# An antibody Fv against a HicA family toxin

The target is an addiction module toxin of the HicA family, from Cyanophyceae.

Target sequence: MPKLPRISGSEAVKALGRMGFYLDRQTGSHAVLKKPLVNESEEPCGEVVCVVPLHRELKTGTLAGVLKQAQVNPEEFISNL

Starting Fv, numbered sequentially along each chain: VH: QVQLQESGPGLVKPSETLSLTCTVSGFSVGLYFSHWVRQAPGKGLEWLGVISPNGNTYYNTPFTSRLTISVDTSKNQFSLKLSSVTAADTAVYYCARTAGQYFDHWGQGTLVTVSS VL: EIVLTQSPDFQSVTPKEKVTITCRASQSEIQYIHWYQQKPDQSPKLLIKHDSTLVSGIPSRFSGSGSGTDFTLTINSLEAEDAATYYCQQNYKHTYTFGQGTKLEIK

A model of the two together, with the target as the first chain:
């Protein structure tokens, strides 16, 4: 795993948006993001859900957990910052 | 190739229900968010509402009591019903899709006139 | 509810000039602004997504920028085919909003 930056929850939400995650709902403390999944036959096979805490700065362990929940390649995520 | 096409009556009488269908091809309607957007003559774009892949609907506030959006995945179509129409509902009606953020494909639009 | 206010409503411009269209959001914490072009009797066409990302097939004279509540669409060297109405758009919690539009004419 590459070294993850210390970014805000809002910056993480925007980067995930560039990767196809849309905002499903938001509380005052976190955002629920979703992205449709397709299988190798390009058919719908569910969706990925991740929860992003809306802190001014995310600890790198928290961000790593978000990226794991999102099933996102961390290097690809960093390229979308 | 992704296509959306509106169909339905071009003339509707006041107080009746405006009913349109969007037929899509090149993608499954159940994978995307399906929207209706309208444009009164000489005016800007007005978002009416959306149905999500999960079947949830979200309507622009002025339309919540009159608008129904539904989907038929077996026909690869989604539809609009707008009840109790007046002359103010005269517009070009577009169907369009998003993956939850921006409109990447639009139908060509169909003019609906509300007149006696 | 977020309101998007564009400026100007209308602009008459000379070919080869730089054109700037602004979009202001009523809240400071919006997700993204997307930009559309609509020619007379045509459907809107997506130009810019995610504030500044040029859509494939769109000429490089178009660019987008901005953050917070203030966003711009720039046409660096206007061409005659750019005469159209331009809209900004955002979405927030499943609600979609368009700006009122900016009409560009050539002359």
């Amino acid at each position: 795993m590459p070294k993850l930056p210390r970014i805000s929850g809002s910056e993480a939400v925007k980067a995930l948006g560039r990767m196809g995650f849309y905002l499903d709902r938001q509380t005052g403390s976190h955002a629920v993001l979703k992205k449709p999944l397709v299988n190798e036959s390009e058919e719908p096979c569910g969706e990925v859900v991740c929860v992003v805490p809306l802190h001014r700065e995310l600890k790198t362990g928290t961000l790593a957990g978000v990226l794991k929940q999102a099933q996102v390649n961390p290097e690809e995520f960093i390229s979308n910052l | 190739q992704v296509q959306l096409q509106e169909s339905g009556p071009g003339l509707v009488k006041p107080s009746e229900t405006l009913s349109l269908t969007c037929t899509v091809s090149g993608f499954s309607v159940g994978l995307y968010f399906s929207h209706w957007v309208r444009q009164a003559p000489g005016k800007g774009l007005e978002w009416l509402g959306v149905i999500s892949p999960n079947g949830n609907t979200y309507y622009n506030t002025p339309f919540t009591s009159r608008l129904t959006i539904s989907v038929d995945t077996s026909k690869n179509q989604f539809s609009l019903k707008l009840s109790s129409v007046t002359a103010a509902d005269t517009a070009v009606y577009y169907c369009a899709r998003t993956a939850g953020q921006y409109f990447d494909h639009w139908g060509q639009g169909t003019l609906v006139t509300v007149s006696s | 509810e977020i309101v998007l206010t564009q400026s100007p409503d209308f602009q008459s411009v000379t070919p080869k000039e730089k054109v700037t269209i602004t979009c202001r959001a009523s809240q400071s914490e919006i997700q993204y602004i997307h930009w559309y072009q609509q020619k007379p009797d045509q459907s809107p066409k997506l130009l810019i997504k995610h504030d500044s990302t040029l859509v494939s097939g769109i000429p490089s004279r178009f660019s987008g920028s901005g953050s917070g509540t203030d966003f711009t669409l720039t046409i660096n060297s206007l061409e005659a085919e750019d005469a159209a109405t331009y809209y900004c758009q955002q979405n927030y919690k499943h609600t979609y909003t368009f700006g009122q539009g900016t009409k560009l004419e050539i002359k």

All structures and binding effects described here are predicted by computation, and none is measured.

## The helix and neighbouring Tyr22

The first mutant has leucine in place of L:Ile30, which makes no lasting contact with the target (H: and L: mark the binder's heavy and light chains; target residues have no prefix). As for this mutation, the binder ends up with better predicted binding than the starting design. The leucine rests against Ser10 and Leu54, while L:Tyr32 gains packing with Arg18 and L:Lys93 with Gln26. Moving the side chain's branch outward probably improves the fit. This mutant becomes the current lead.

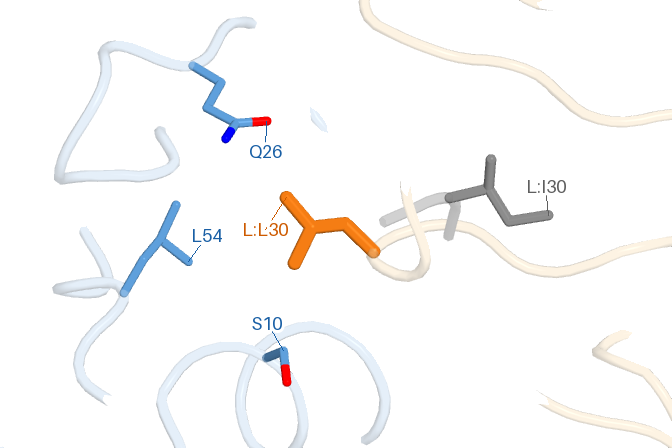
Leucine (orange) in place of L:Ile30 (gray), with target residues Ser10, Gln26 and Leu54 (blue) and the old binder laid onto the new pose. Each close-up shows one of several predicted models, with close polar atoms joined by dashes; a bond that most other predictions lack is treated as absent in the text.

Alanine takes the place of H:Phe33, whose ring lies against Tyr22. Introducing it is predicted to lower binding greatly. The modelled complex is too uncertain for its contacts to be read, but shrinking a ring to a methyl group plausibly leaves a gap.

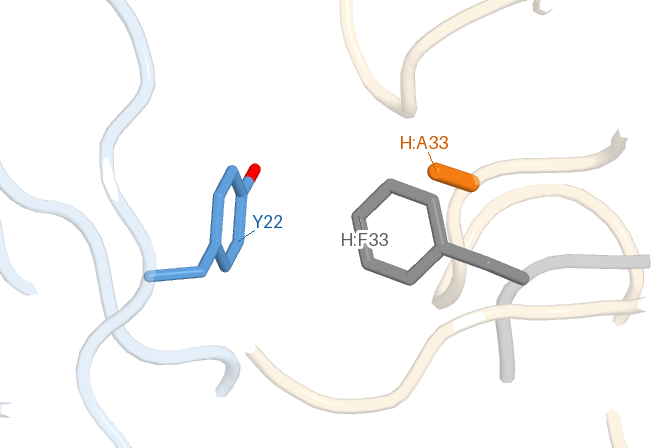
Alanine in place of H:Phe33, beside Tyr22.

Phenylalanine replaces L:Tyr32, which covers Lys14, Gly17 and Arg18 on the target's helix and hydrogen-bonds to Arg18 and the Lys14 backbone. For predicted binding, the mutation is highly beneficial. The ring keeps its packing without those hydrogen bonds, and L:Lys93 now reaches Leu23. The hydroxyl may have cost more to strip of water than its bonds repaid. This mutant is the new lead.

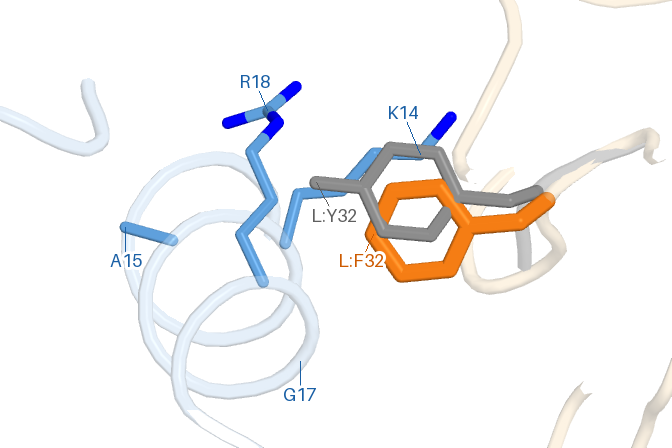
Phenylalanine in place of L:Tyr32, with Lys14, Ala15, Gly17 and Arg18.

## The strand from Tyr22 to Gln26

The next mutant has tyrosine in place of H:Gly100, a CDR-H3 residue that only grazes Tyr22. Carrying it, the binder is expected to bind far worse than the current lead. The new ring meets Tyr22 and the residue hydrogen-bonds to the Leu23 backbone, but L:His94 loses its hydrogen bonds to Asp24 and L:Lys93 leaves Leu23. The added bulk seems to make its own contacts at the light chain's expense.

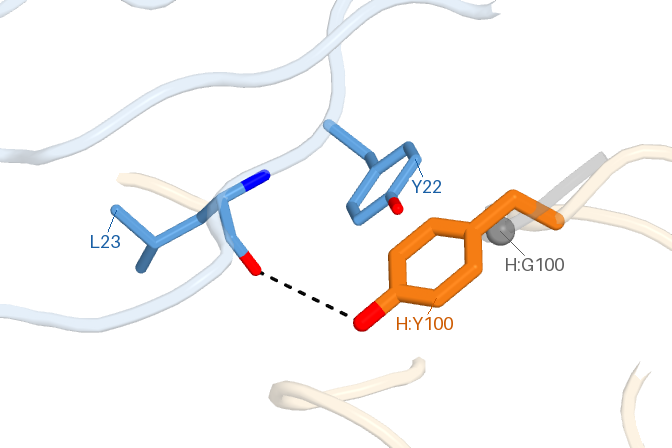
Tyrosine in place of H:Gly100, with Tyr22 and Leu23.

Serine, a much smaller residue, then stands in for H:Gly100 at the fringe of Tyr22. Binding-wise, this variant is predicted to be impaired. The serine merely brushes Gly20, Phe21 and Tyr22. Although CDR-H1 gains contacts with Pro36, Val38 and Glu42, L:Lys93 again leaves Leu23, and L:His94 loses its bond to the Asp24 backbone. Either space is very tight here or the loop needs glycine's backbone freedom.

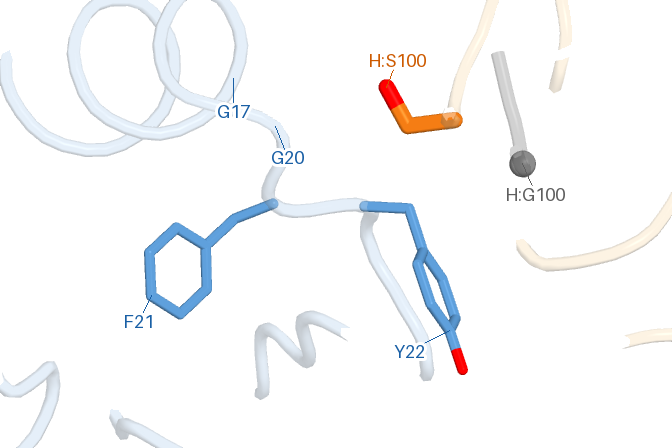
Serine in place of H:Gly100, with Gly17, Gly20, Phe21 and Tyr22.

Asparagine replaces H:Gln101, which leans on Tyr22 and hydrogen-bonds to the backbones of Gly17 and Phe21. As for this shortening, the binder ends up binding worse in the prediction. Of those contacts only the bond to Phe21 survives, and new ones from H:Leu31 to Val38 and H:Asn54 to Glu47 do not make up the difference. Both residues end in an amide, so glutamine's extra reach is the likely advantage.

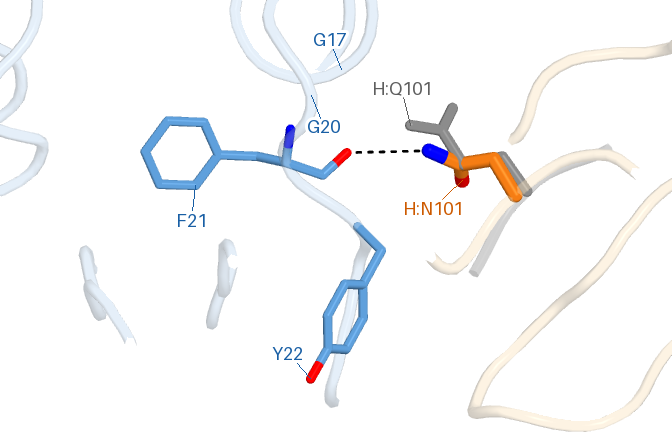
Asparagine in place of H:Gln101, with Gly17, Gly20, Phe21 and Tyr22.

Alanine in place of H:Phe33, the ring against Tyr22, is now tried in the lead that carries L:Phe32. Introducing it is expected to lower binding sharply. The alanine has no stable contact, and although H:Leu31 gains Glu42, the links from H:Gln101 to Gly17, L:Lys93 to Leu23 and L:His94 to the Asp24 backbone disappear. Bulk at this position apparently helps seat both chains.

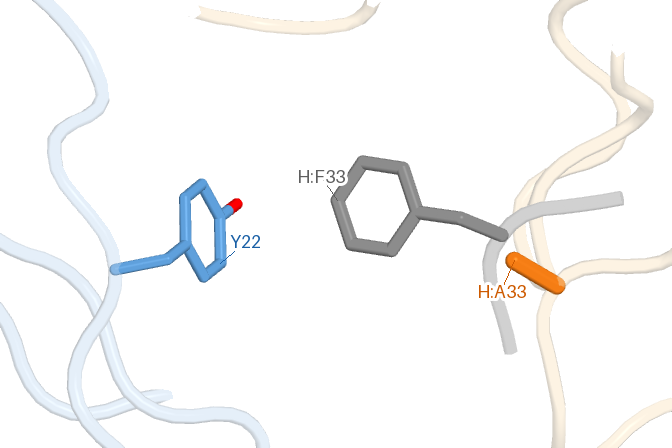
Alanine in place of H:Phe33, shown with Tyr22.

Three mutations come together: alanine in place of H:Leu31, which touches Pro44; serine in place of H:Asn54, which has no regular partner; and leucine in place of L:Lys93, which touches Leu23. For computed binding, the combination is beneficial, and all three pass into the current lead.

L:Leu93 lies along Leu23, Arg25 and Gln26, H:Ala31 keeps Pro44, and H:Ser54 remains unengaged. Glu42 gains a backbone-to-backbone hydrogen bond with H:Ser28 and a hydrogen bond with H:Tyr32. A neutral leucine may suit the neighbourhood of Arg25 better than a positive lysine, and the small alanine may let CDR-H1 approach the target's loop, but no one mutation can be given the credit.

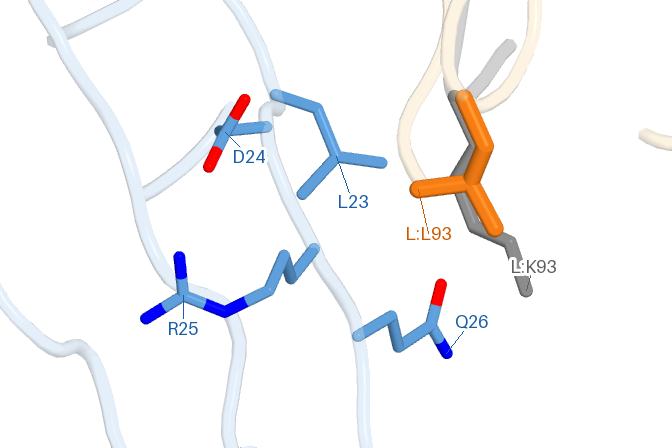
Leucine in place of L:Lys93, with Leu23, Asp24, Arg25 and Gln26.

## CDR-H1, between Tyr22 and the Glu42 loop

Methionine is next to replace H:Phe33 beside Tyr22. Carrying it, the binder is predicted to bind like the current lead, which stays unchanged. Methionine, like alanine, holds no persistent contact with the target, so direct contact does not explain their different outcomes. A large nonpolar side chain may be enough to support the surrounding loops.

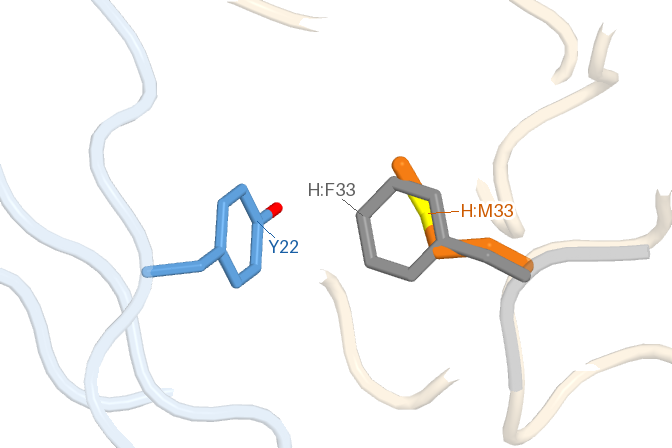
Methionine in place of H:Phe33, beside Tyr22.

Tryptophan goes in place of H:Ala31, which sits against Pro44. Binding-wise, the variant is essentially unchanged in the prediction, and it is not kept. The indole spreads over Glu43 and Pro44, while H:Ser28 and H:Tyr32 lose their hydrogen bonds to Glu42. The gain and the loss may roughly cancel.

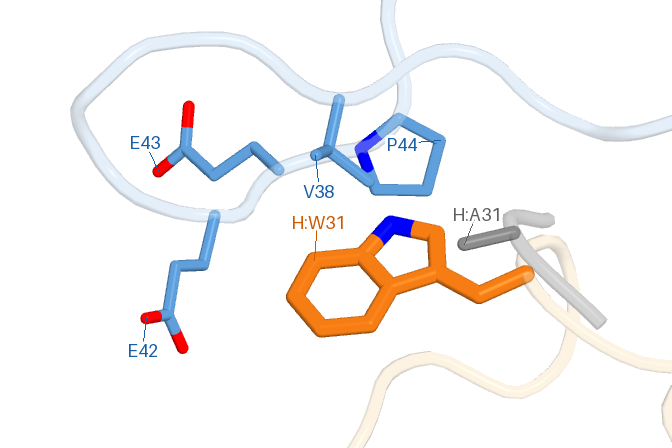
Tryptophan in place of H:Ala31, with Val38, Glu42, Glu43 and Pro44.

Another mutant has proline in place of H:Phe33, the neighbour of Tyr22. Introducing it is predicted to lower binding severely. Proline finds no lasting partner, H:Gln101 loses its bond to Gly17, and L:Leu30 loses a contact that it makes with Leu23 in the lead. Like alanine, proline probably fills too little space, and it may also distort the backbone.

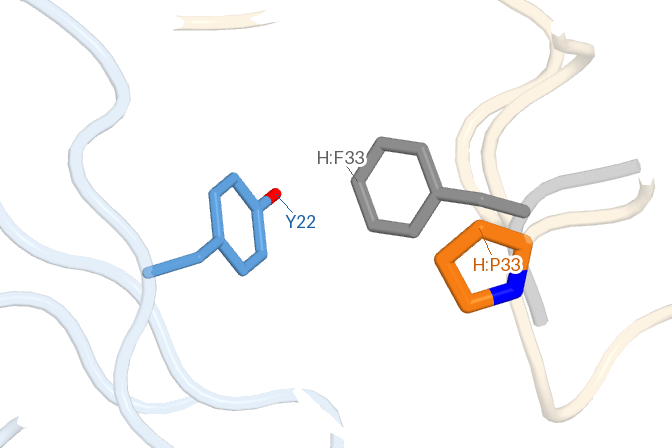
Proline in place of H:Phe33, beside Tyr22.

Phenylalanine in place of H:Tyr32 is combined with tyrosine in place of H:Gly100 and valine in place of L:Gln31. The old residues, respectively, hydrogen-bond to Glu42, skim Tyr22 and bond through the backbone to Lys14. As for this set, the binder ends up with worse predicted binding.

H:Phe32, lacking a hydroxyl, lets go of Glu42. H:Tyr100 again engages Tyr22 and the Leu23 backbone, and L:Val31 preserves the bond to Lys14. Bonds from H:Ser28 to Glu42 and L:His50 to Gly17 are lost. H:Tyr100 is a likely contributor, given its effect alone, though the loosened hold on Glu42 may also matter.

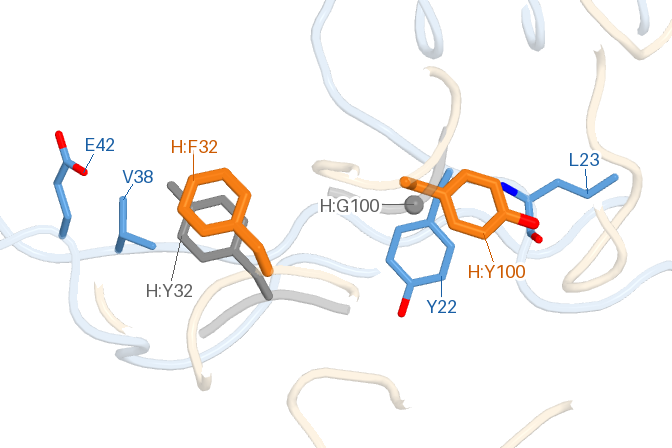
Tyrosine in place of H:Gly100 and phenylalanine in place of H:Tyr32, with Tyr22, Leu23, Val38 and Glu42.

## The flanks at Ser10 and Pro44

Arginine replaces H:Gly30, aspartate replaces L:Ser28 and lysine replaces L:Leu30. The glycine lightly touches Pro44 and the serine Lys14, whereas the leucine nestles among Ser10, Val13, Leu23 and Leu54. For predicted binding, the combination is of little consequence, and the lead stands.

H:Arg30 settles against Pro44, neither new light-chain residue holds the target, and L:Gln31 loses its backbone bond to Lys14. The contacts do not readily explain so mild a result. The arginine may compensate, or the lead may depend less on L:Leu30 than its contacts suggest.

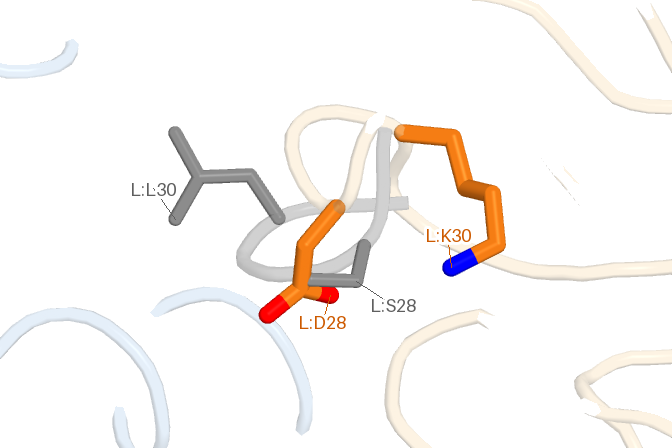
Lysine in place of L:Leu30 and aspartate in place of L:Ser28, with the old binder laid onto the new pose and no target residue close enough to draw.

Leucine takes the place of L:Glu29, which makes only glancing contact with Ser10 and Lys14. Carrying it, the binder is expected to bind like the current lead, and the mutation is not adopted. The leucine has no settled contact, which suggests that the glutamate's charge contributes little despite the nearby lysine.

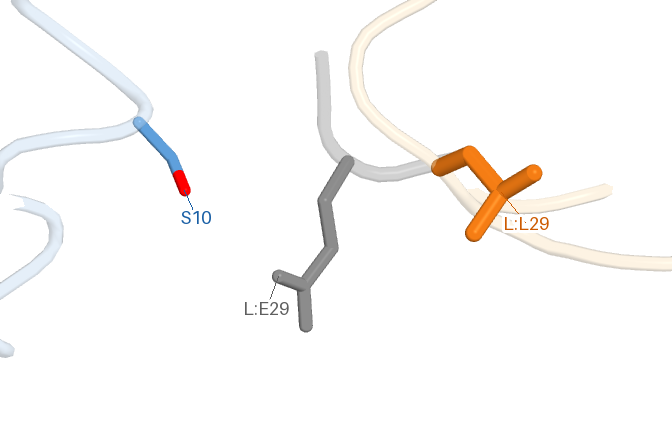
Leucine in place of L:Glu29, near Ser10.

Tyrosine in place of H:Ala31 comes with leucine in place of H:Ala99 and lysine in place of L:Phe32. In the lead, H:Ala31 meets Pro44, H:Ala99 grazes Tyr22 and Pro36, and L:Phe32 covers Lys14, Gly17 and Arg18. Binding-wise, this variant is predicted to be greatly impaired.

The binder sits differently on the target, with H:Tyr31 against Pro44, H:Leu99 against Pro36, Val38 and Pro44, and L:Lys32 disengaged. Trading a ring for a positive charge beside Lys14 and Arg18 is a plausible cause, but its effect cannot be separated from that of the bulkier heavy-chain residues.

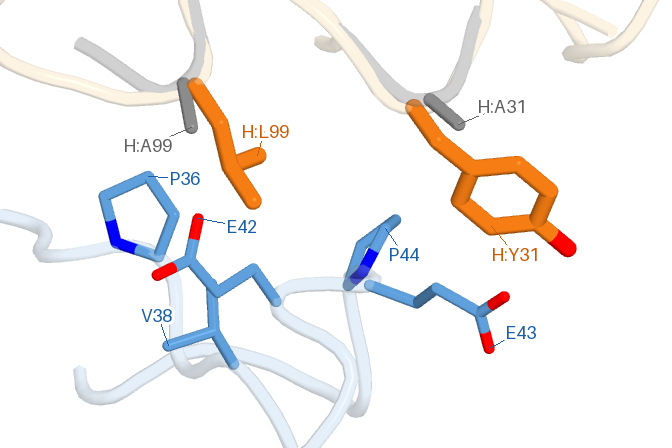
Leucine in place of H:Ala99 and tyrosine in place of H:Ala31, with Pro36, Val38, Glu42, Glu43 and Pro44 and the old binder laid onto the new pose.

The following mutant has glycine in place of H:Ala31 at Pro44, threonine in place of H:Ala99 at the edge of Tyr22 and Pro36, and alanine in place of L:Gln31, whose backbone bonds to Lys14. As for these mutations, the binder ends up with about the same predicted binding, and none is retained. H:Gly31 brushes Pro36, Val38 and Pro44, H:Thr99 keeps alanine's faint contacts, and L:Ala31 only skims Lys14. H:Ser28 also loses its bond to Glu42, so these peripheral backbone bonds appear dispensable here.

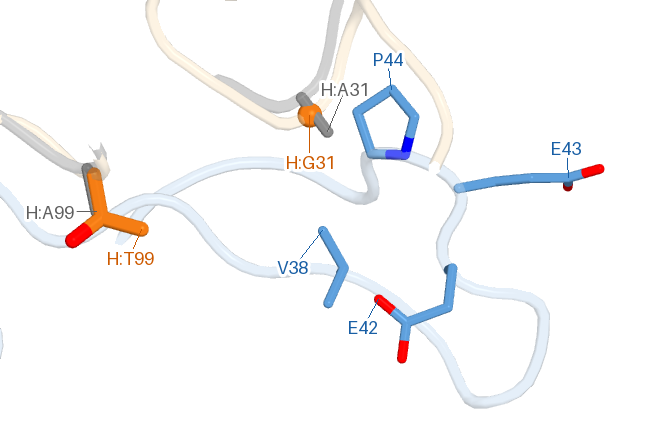
Glycine in place of H:Ala31 and threonine in place of H:Ala99, with Val38, Glu42, Glu43 and Pro44.

Valine replaces H:Gly30, which just reaches Pro44. Introducing it is expected to leave binding intact, and the lead stays as it is. Valine's contact with Pro44 is equally faint, suggesting that there is spare room here but little for a short side chain to grip.

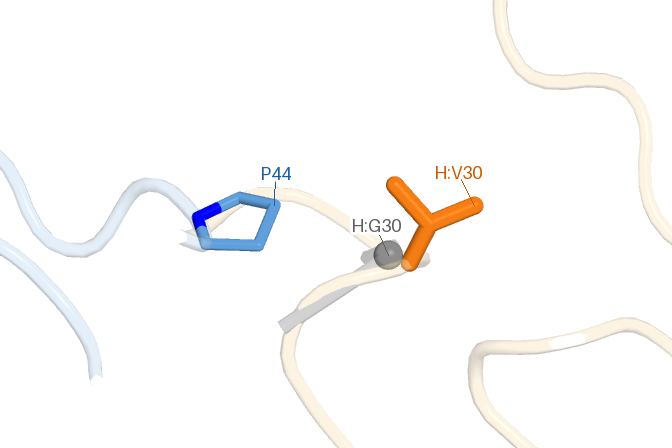
Valine in place of H:Gly30, near Pro44.

Glycine in place of H:Ala31, the residue against Pro44, is also tried alone. For modelled binding, it is inconsequential, and alanine stays. The glycine lightly touches Pro36, Val38 and Pro44. With both glycine and tryptophan tolerated, side-chain size seems to matter little at this position.

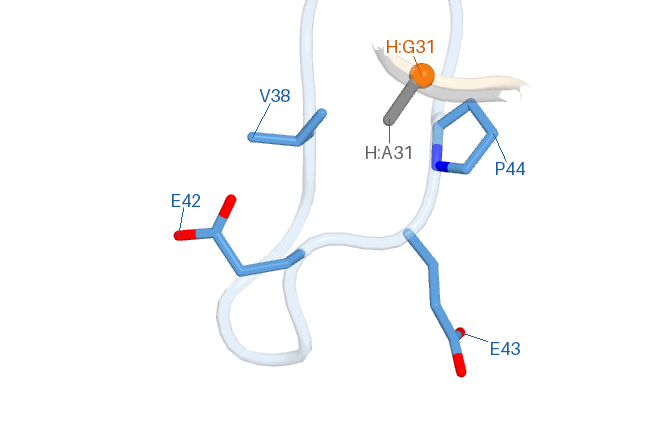
Glycine in place of H:Ala31, with Val38, Glu42, Glu43 and Pro44.

## The interface as a whole

The best design carries L:Leu30, L:Phe32, L:Leu93, H:Ala31 and H:Ser54. It is predicted to bind far better than the starting Fv, and its interface is modelled with confidence.

Final sequence: VH: QVQLQESGPGLVKPSETLSLTCTVSGFSVGAYFSHWVRQAPGKGLEWLGVISPSGNTYYNTPFTSRLTISVDTSKNQFSLKLSSVTAADTAVYYCARTAGQYFDHWGQGTLVTVSS VL: EIVLTQSPDFQSVTPKEKVTITCRASQSELQFIHWYQQKPDQSPKLLIKHDSTLVSGIPSRFSGSGSGTDFTLTINSLEAEDAATYYCQQNYLHTYTFGQGTKLEIK

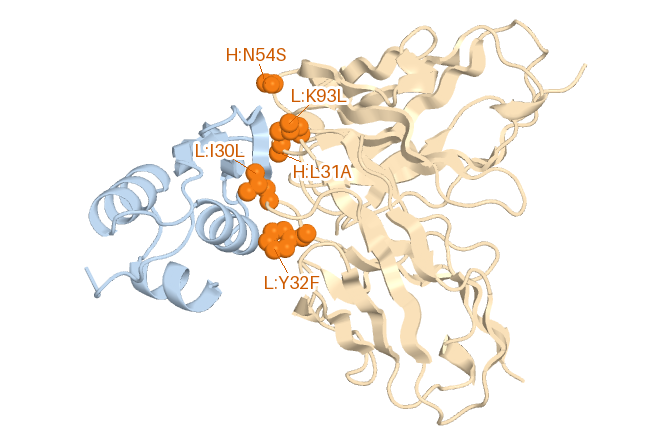
The final complex, with the target pale blue, the binder pale orange and the side chains that differ from the start as orange spheres.

On the helix, the predictions favor a ring without a hydroxyl, L:Phe32, lying over Lys14, Gly17 and Arg18. Nearby, L:Asp51 forms a salt bridge with Lys14 and L:His50 bonds to the Gly17 backbone, though neither is tested by mutation. L:Leu30 is preferred to isoleucine near Ser10 and Leu54, yet can be replaced in at least one combination.

Around Tyr22, they favor a large nonpolar side chain at H:33 (phenylalanine or methionine), glycine at H:100 and the long amide of H:Gln101. Farther along the strand, the favored designs keep L:His94 hydrogen-bonded to Asp24, and the best has L:Tyr92 and L:Leu93 against Leu23 and Gln26. The rim is more permissive, with single mutations at H:30, H:31 and L:29 making little predicted difference.

The predictions weigh against alanine or proline at H:33, serine or tyrosine at H:100, a shorter amide at H:101 and, less certainly, a positive charge at L:32. They favor keeping both chains seated on the helix and strand over adding contacts that disturb this fit.